Interviewer: Which surface does this minibinder cover? The target is a translation initiation inhibitor from Aedes albopictus.

Target sequence: MASIVRKVVNTDKCPKVPAPFNQAVVAGQTVYCSGIMGMELGSLKLVNGGAGPEAAKALENLAVLLEAAGSSLANVVKTIILLTDIKDYGVVNDEYRKVFSDSFPARTCFAVKSLPMGASVEIEAIALAGNVVHTSTKLNSKM

Starting binder: SDNEAEYEGLTPSEKDNKAAAKMLYAQVKVYVAQSDSELARILLSQVKTALEQGDTDRAFDLVEEILADLGIDAIRIPQ

Designer: It covers a helix and a neighbouring strand. The binder's first and third helices meet target I86, K87, Y89 and G90, while its tail runs along target C109 to K113, pairing backbone to backbone. Every structure and outcome here is computed, not measured.

Interviewer: Would A20G with L24H tighten or loosen the grip on the target?

Designer: Loosen it greatly, by prediction. In the first helix, binder A20 rests against target Y89 and L24 against I86. The variant has no reliable pose, but glycine can weaken a helix, and histidine is a polar substitute for leucine. The starting binder remains our working design, replaced only by a predicted improvement.

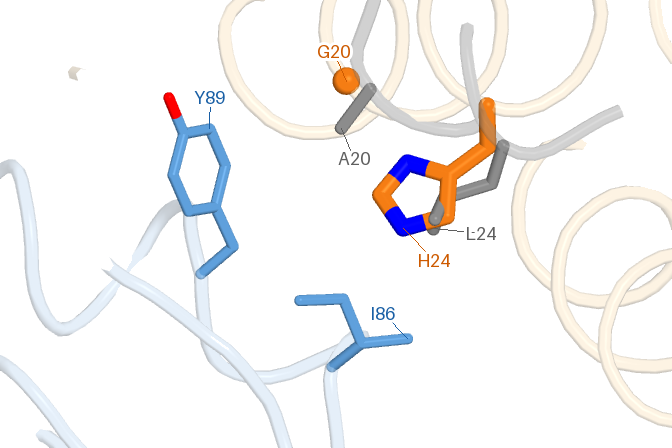
L24H and A20G near target I86 and Y89, with old side chains gray, new ones orange and target residues blue. Each close-up shows one of several predicted models, with close polar atoms joined by dashes; some don't hold up in repeat predictions, and the text doesn't count them.

Interviewer: Tell me whether S13A with F60L leaves binding better or worse.

Designer: Better, the model says. Binder A13 gives up serine's hydrogen bond to the target V91 backbone but stays against G90. In the third helix, L60 touches target I86 and K87 as phenylalanine did. Alanine suits helices and leucine may fit more easily, though neither is tested alone. This becomes the working design.

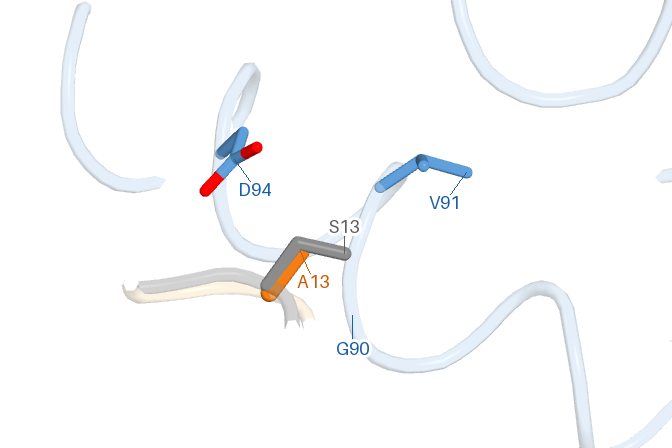
S13A beside target G90, V91 and D94.

Interviewer: Is E64P with I77A favourable or unfavourable?

Designer: Strongly unfavourable, as computed. Binder E64 touches target I86 and hydrogen-bonds to its backbone; proline loses both and probably distorts the third helix. In the tail, A77 keeps isoleucine's contacts with target Y89 and C109, but offers much less hydrophobic surface.

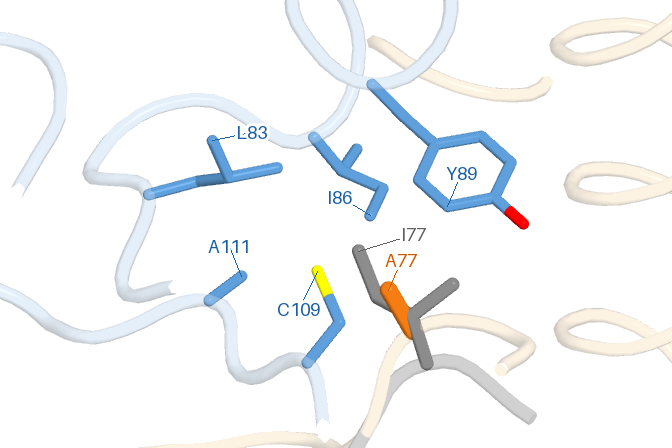
I77A among target L83, I86, Y89, C109 and A111.

Interviewer: I only have budget for variants that improve binding. Does N17Y with R76W qualify?

Designer: It doesn't; predicted binding falls sharply. Binder N17 hydrogen-bonds to the backbone of target K87 and G90, and R76 lies against F110. No dependable complex emerges with the aromatic replacements, so crowding at the close approach of N17 is only a guess.

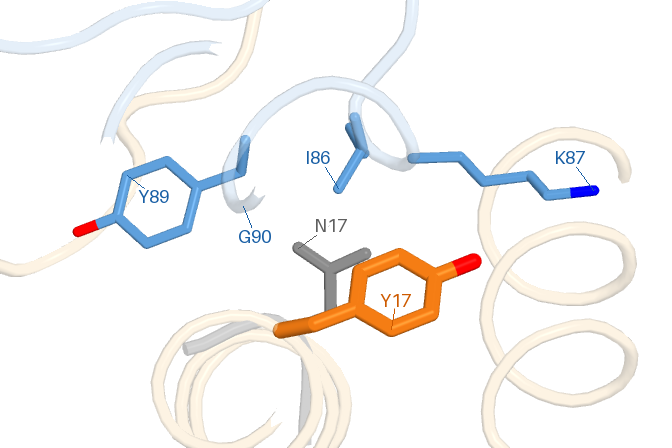
N17Y near target I86, K87, Y89 and G90.

Interviewer: Does the E64F, I77V variant hold on as well as the working design?

Designer: No, it is expected to hold far less well. Binder F64 touches target D85, I86 and A111 but cannot make glutamate's hydrogen bond. V77 keeps the backbone pairing with target C109 and also touches F110, while binder Q79 loses its hydrogen bond to Y89. The contacts don't explain so large a drop.

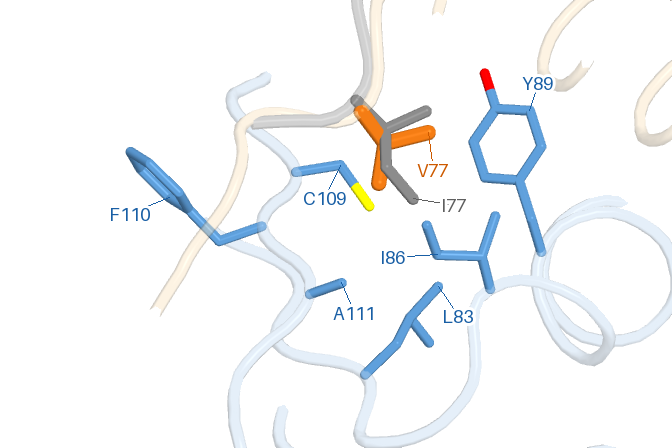
I77V among target L83, I86, Y89, C109, F110 and A111.

Interviewer: Should D61F with I75R bind worse than the working design?

Designer: Yes, far worse in the prediction, with no trustworthy pose. Binder D61 forms a salt bridge with target K87, which phenylalanine cannot do. I75 pairs with target A111 through its backbone, which arginine could also do, but a charge may be unwelcome there.

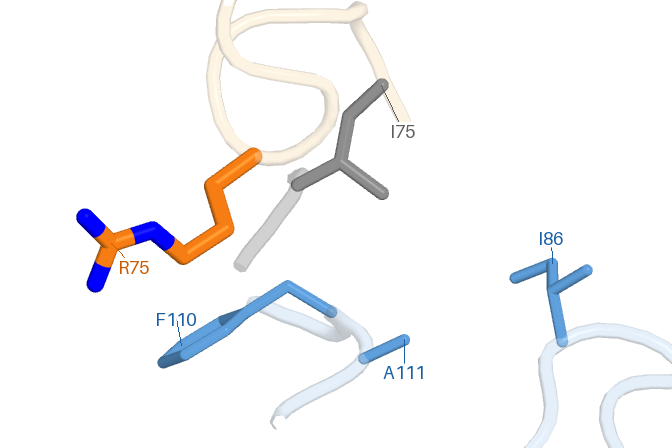
I75R near target I86, F110 and A111.

Interviewer: What would E64D with I77S do to the grip?

Designer: The modelled grip loosens greatly, and the binder's placement becomes uncertain. Aspartate shortens binder residue 64 while keeping a negative charge that already sits near target D85. Serine puts a small polar group where I77 meets target Y89 and C109, plausibly giving up hydrophobic burial.

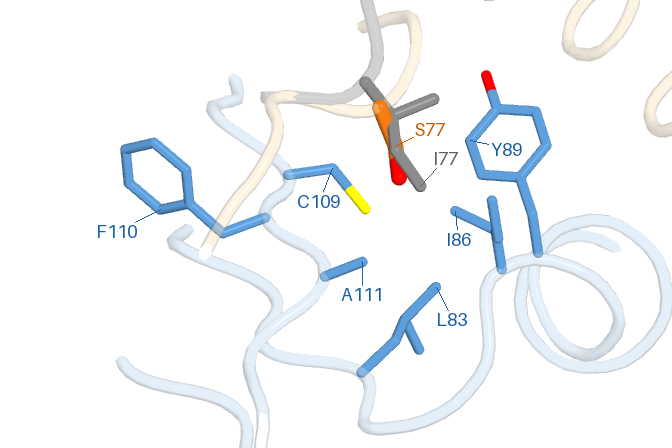
I77S among target L83, I86, Y89, C109, F110 and A111.

Interviewer: Is binding better or worse with L60I and L67D?

Designer: Much worse, by prediction. Binder I60 still meets target I86 and K87, although branched isoleucine is less comfortable in a helix. L67 only grazes I86, and aspartate loses that touch while bringing charge near a hydrophobic spot. Binder D73 also loses its backbone bond to target K113, and A74 leaves V112, suggesting the tail shifts.

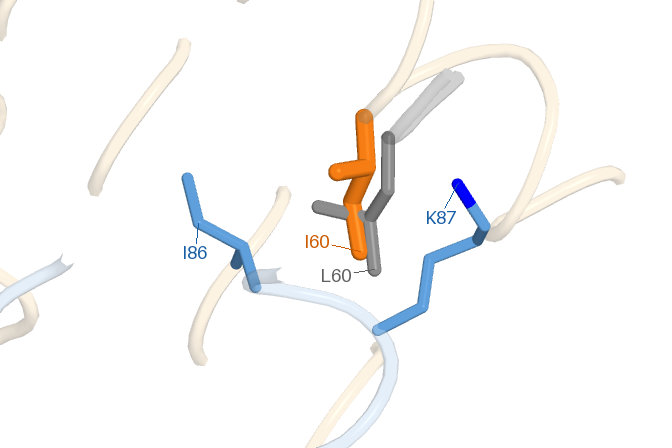
L60I beside target I86 and K87.

Interviewer: Favourable or unfavourable: L60Q with V63W?

Designer: The prediction is heavily unfavourable. Binder Q60 trades contact with target K87 for D85 and hydrogen-bonds to the I86 backbone. W63 presses against I86, which valine only brushed, while binder E64 no longer rests against it. Perhaps the large ring displaces its neighbours, or glutamine covers I86 poorly.

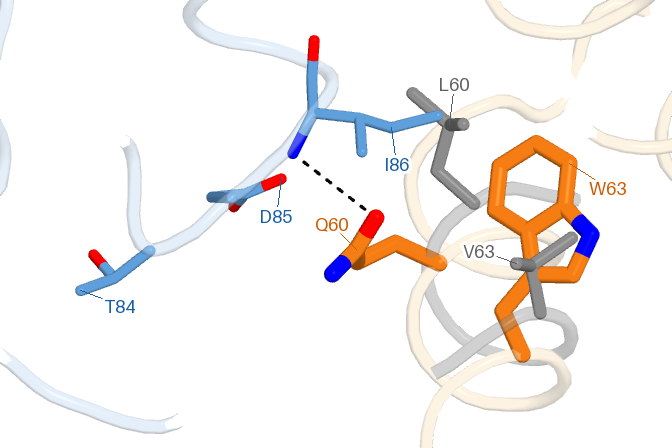
L60Q and V63W near target T84, D85 and I86, with the old binder superimposed on the new pose.

Interviewer: Does L60F with E64H earn a place in my budget?

Designer: It doesn't; computed binding is flat. Restored binder F60 touches target I86 and K87, like leucine. H64 keeps the hydrogen bond to the I86 backbone and meets D85 without a like charge. The mutations could each be neutral or could cancel, and the working design stays.

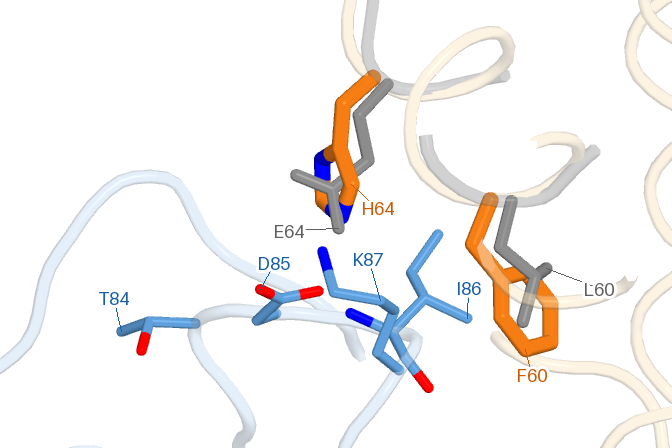
E64H and L60F near target T84, D85, I86 and K87.

Interviewer: Does the E64T, A74R variant hold on as well?

Designer: Yes, and it is predicted to hold even better. Binder T64 hardly reaches target I86 and loses the hydrogen bond, but removes a negative charge beside D85. On the binder's strand, R74 reaches target F110 as well as V112, which alanine already touched. Binder Q79 also swaps its bond to Y89 for the R107 backbone. Less repulsion or wider coverage could account for the gain. This becomes the working design.

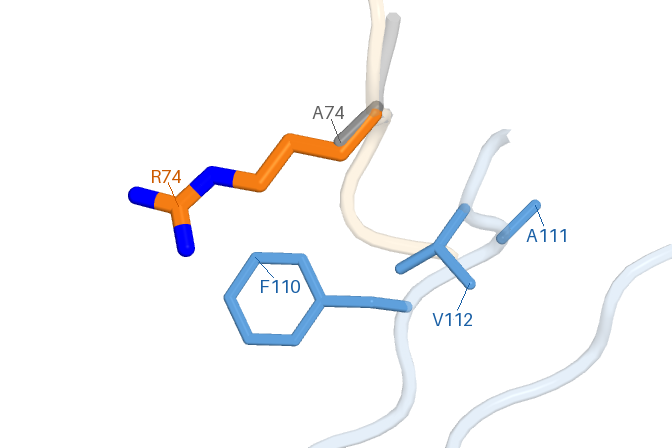
A74R beside target F110, A111 and V112.

Interviewer: Should A13L with A20Y bind worse than that?

Designer: Yes, the model makes it far worse. Binder L13 keeps target G90 but loses V91. Y20 adds contact and a backbone hydrogen bond with target I86, alongside Y89. Yet binder D16 loses its Y89 contact and N93 hydrogen bond, and N17 its bond to K87. The larger side chains seem to push the first helix out of place.

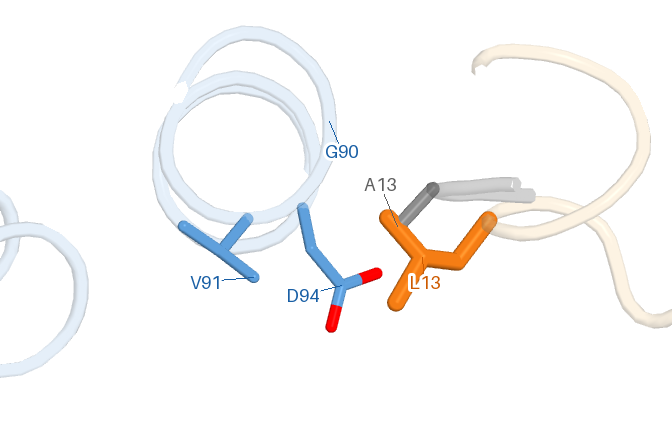
A13L beside target G90, V91 and D94.

Interviewer: Would R74Y with Q79T tighten or loosen the grip?

Designer: Loosen it, according to the prediction. Binder Y74 covers target F110 and V112, as arginine does. At the end of the tail, T79 touches target Y89 but lacks glutamine's hydrogen bonds to R107. That lost reach is a plausible cause, though the tyrosine may contribute.

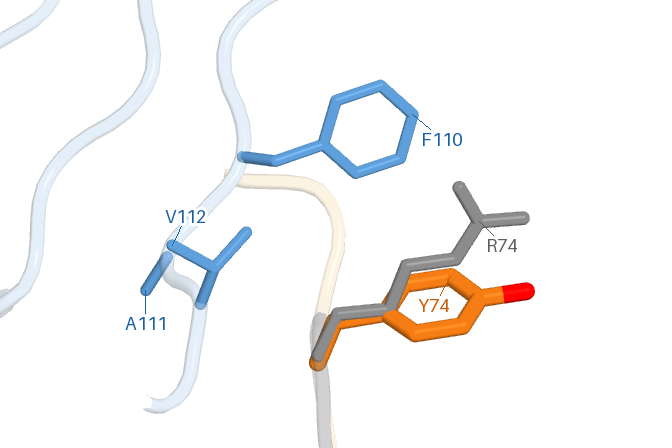
R74Y beside target F110, A111 and V112.

Interviewer: Does D61S with I75F leave binding better or worse?

Designer: Worse, as modelled. Binder S61 escapes a like charge near target D85, but reduces the K87 salt bridge to a hydrogen bond. F75 preserves the backbone pairing with target A111. The salt bridge may be worth more than the repulsion costs, or the ring may fit poorly.

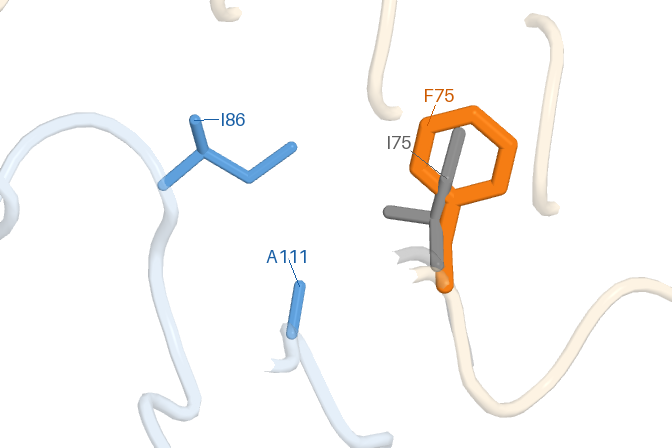
I75F near target I86 and A111.

Interviewer: State whether N17Q with R74F is favourable.

Designer: It is predicted to be very unfavourable. Binder Q17 keeps asparagine's backbone partners, adds target Y89 and lies against all of them. F74 retains target F110 and V112. However, binder I77 loses F110, and Q79 its bond to the R107 backbone. The longer amide may shift the binder, but the contacts leave the cause unclear.

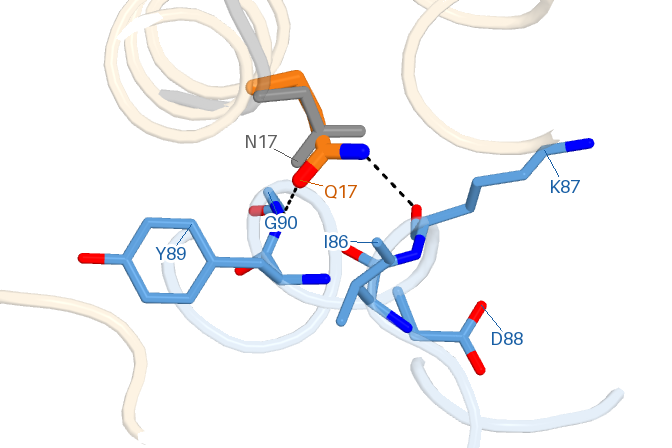
N17Q near target I86, K87, D88, Y89 and G90.

Interviewer: Does I77V with Q79Y qualify for my budget?

Designer: No, expected binding goes down. Binder V77 keeps all of isoleucine's partners, target Y89 and C109 to A111, with slightly less bulk. Y79 makes a backbone hydrogen bond with target Y89 but gives up R107. As with threonine, losing R107 accompanies a decline, though valine could share the blame.

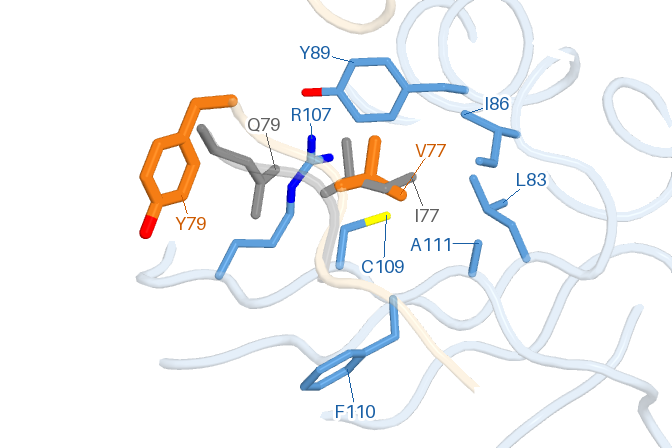
I77V and Q79Y among target L83, I86, Y89, R107, C109, F110 and A111.

Interviewer: Does the A26K, T64K variant hold on as well?

Designer: Yes, about as well in the model. Binder residue 26 makes no lasting target contact as alanine or lysine. K64 lies against target I86 and forms a salt bridge with D85, improving on threonine's faint touch without a net gain. Fixing a flexible lysine in place may offset the attraction. The working design is unchanged.

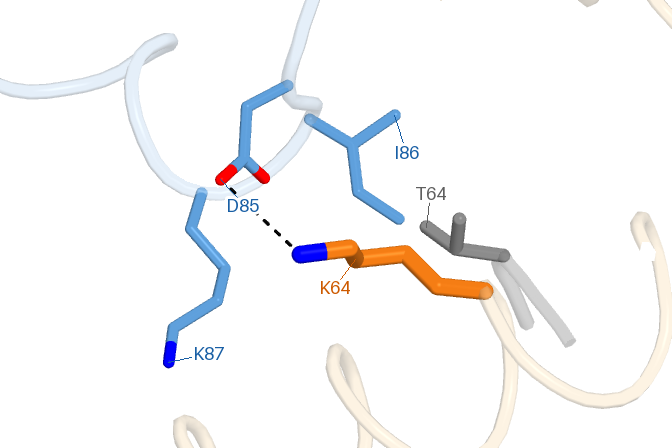
T64K beside target D85, I86 and K87.

Interviewer: Should A13H with L24A bind worse?

Designer: Yes, far worse by prediction. Binder H13 keeps target G90 and V91 and adds a hydrogen bond to D94, while A24 loses leucine's contact with I86. Uncovering I86 may outweigh the new bond, though histidine could also crowd the helix.

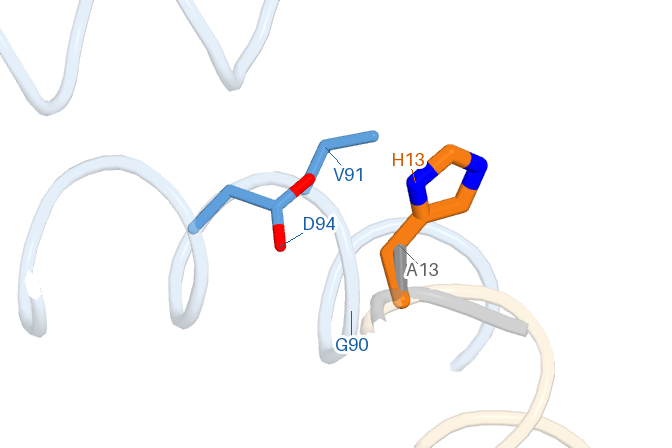
A13H beside target G90, V91 and D94.

Interviewer: Which design is best overall?

Designer: The one carrying S13A, F60L, E64T and A74R. It has a confidently modelled interface and is predicted to bind far better than the start.

Final binder: SDNEAEYEGLTPAEKDNKAAAKMLYAQVKVYVAQSDSELARILLSQVKTALEQGDTDRALDLVTEILADLGIDRIRIPQ

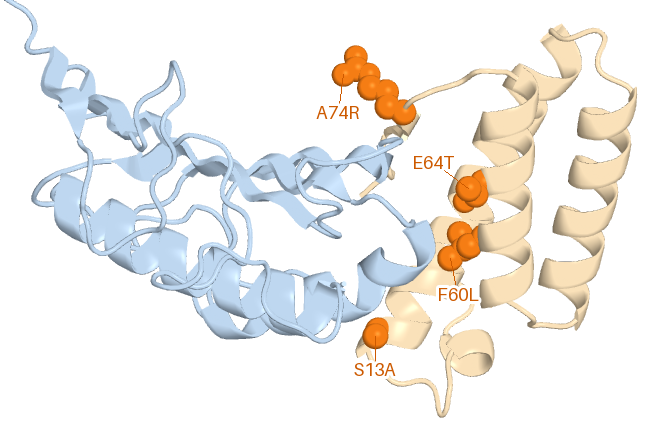
The final complex, target pale blue and binder pale orange, with side chains that differ from the start as orange spheres.

Interviewer: What does this target want from a binder?

Designer: The predictions favor hydrophobic cover for target I86 from binder L24 and L60, and small residues at binder 13 and 20, facing G90 and Y89. Around these, they favor binder D16 reaching N93 and R97, N17 bonding to the helix backbone, and D61 pairing with K87. Binder 64 tolerates threonine or lysine, and apparently histidine.

Along the target's strand, they favor backbone pairing from binder D73, I75 and I77, with R74 and R76 over F110, a full-sized hydrophobic side chain at 77 and glutamine at 79 reaching R107. They disfavor extra bulk on the first helix's contact face, helix-breaking residues and shrinking the hydrophobic contacts. Because the mutations come in pairs, each single-position preference remains an inference.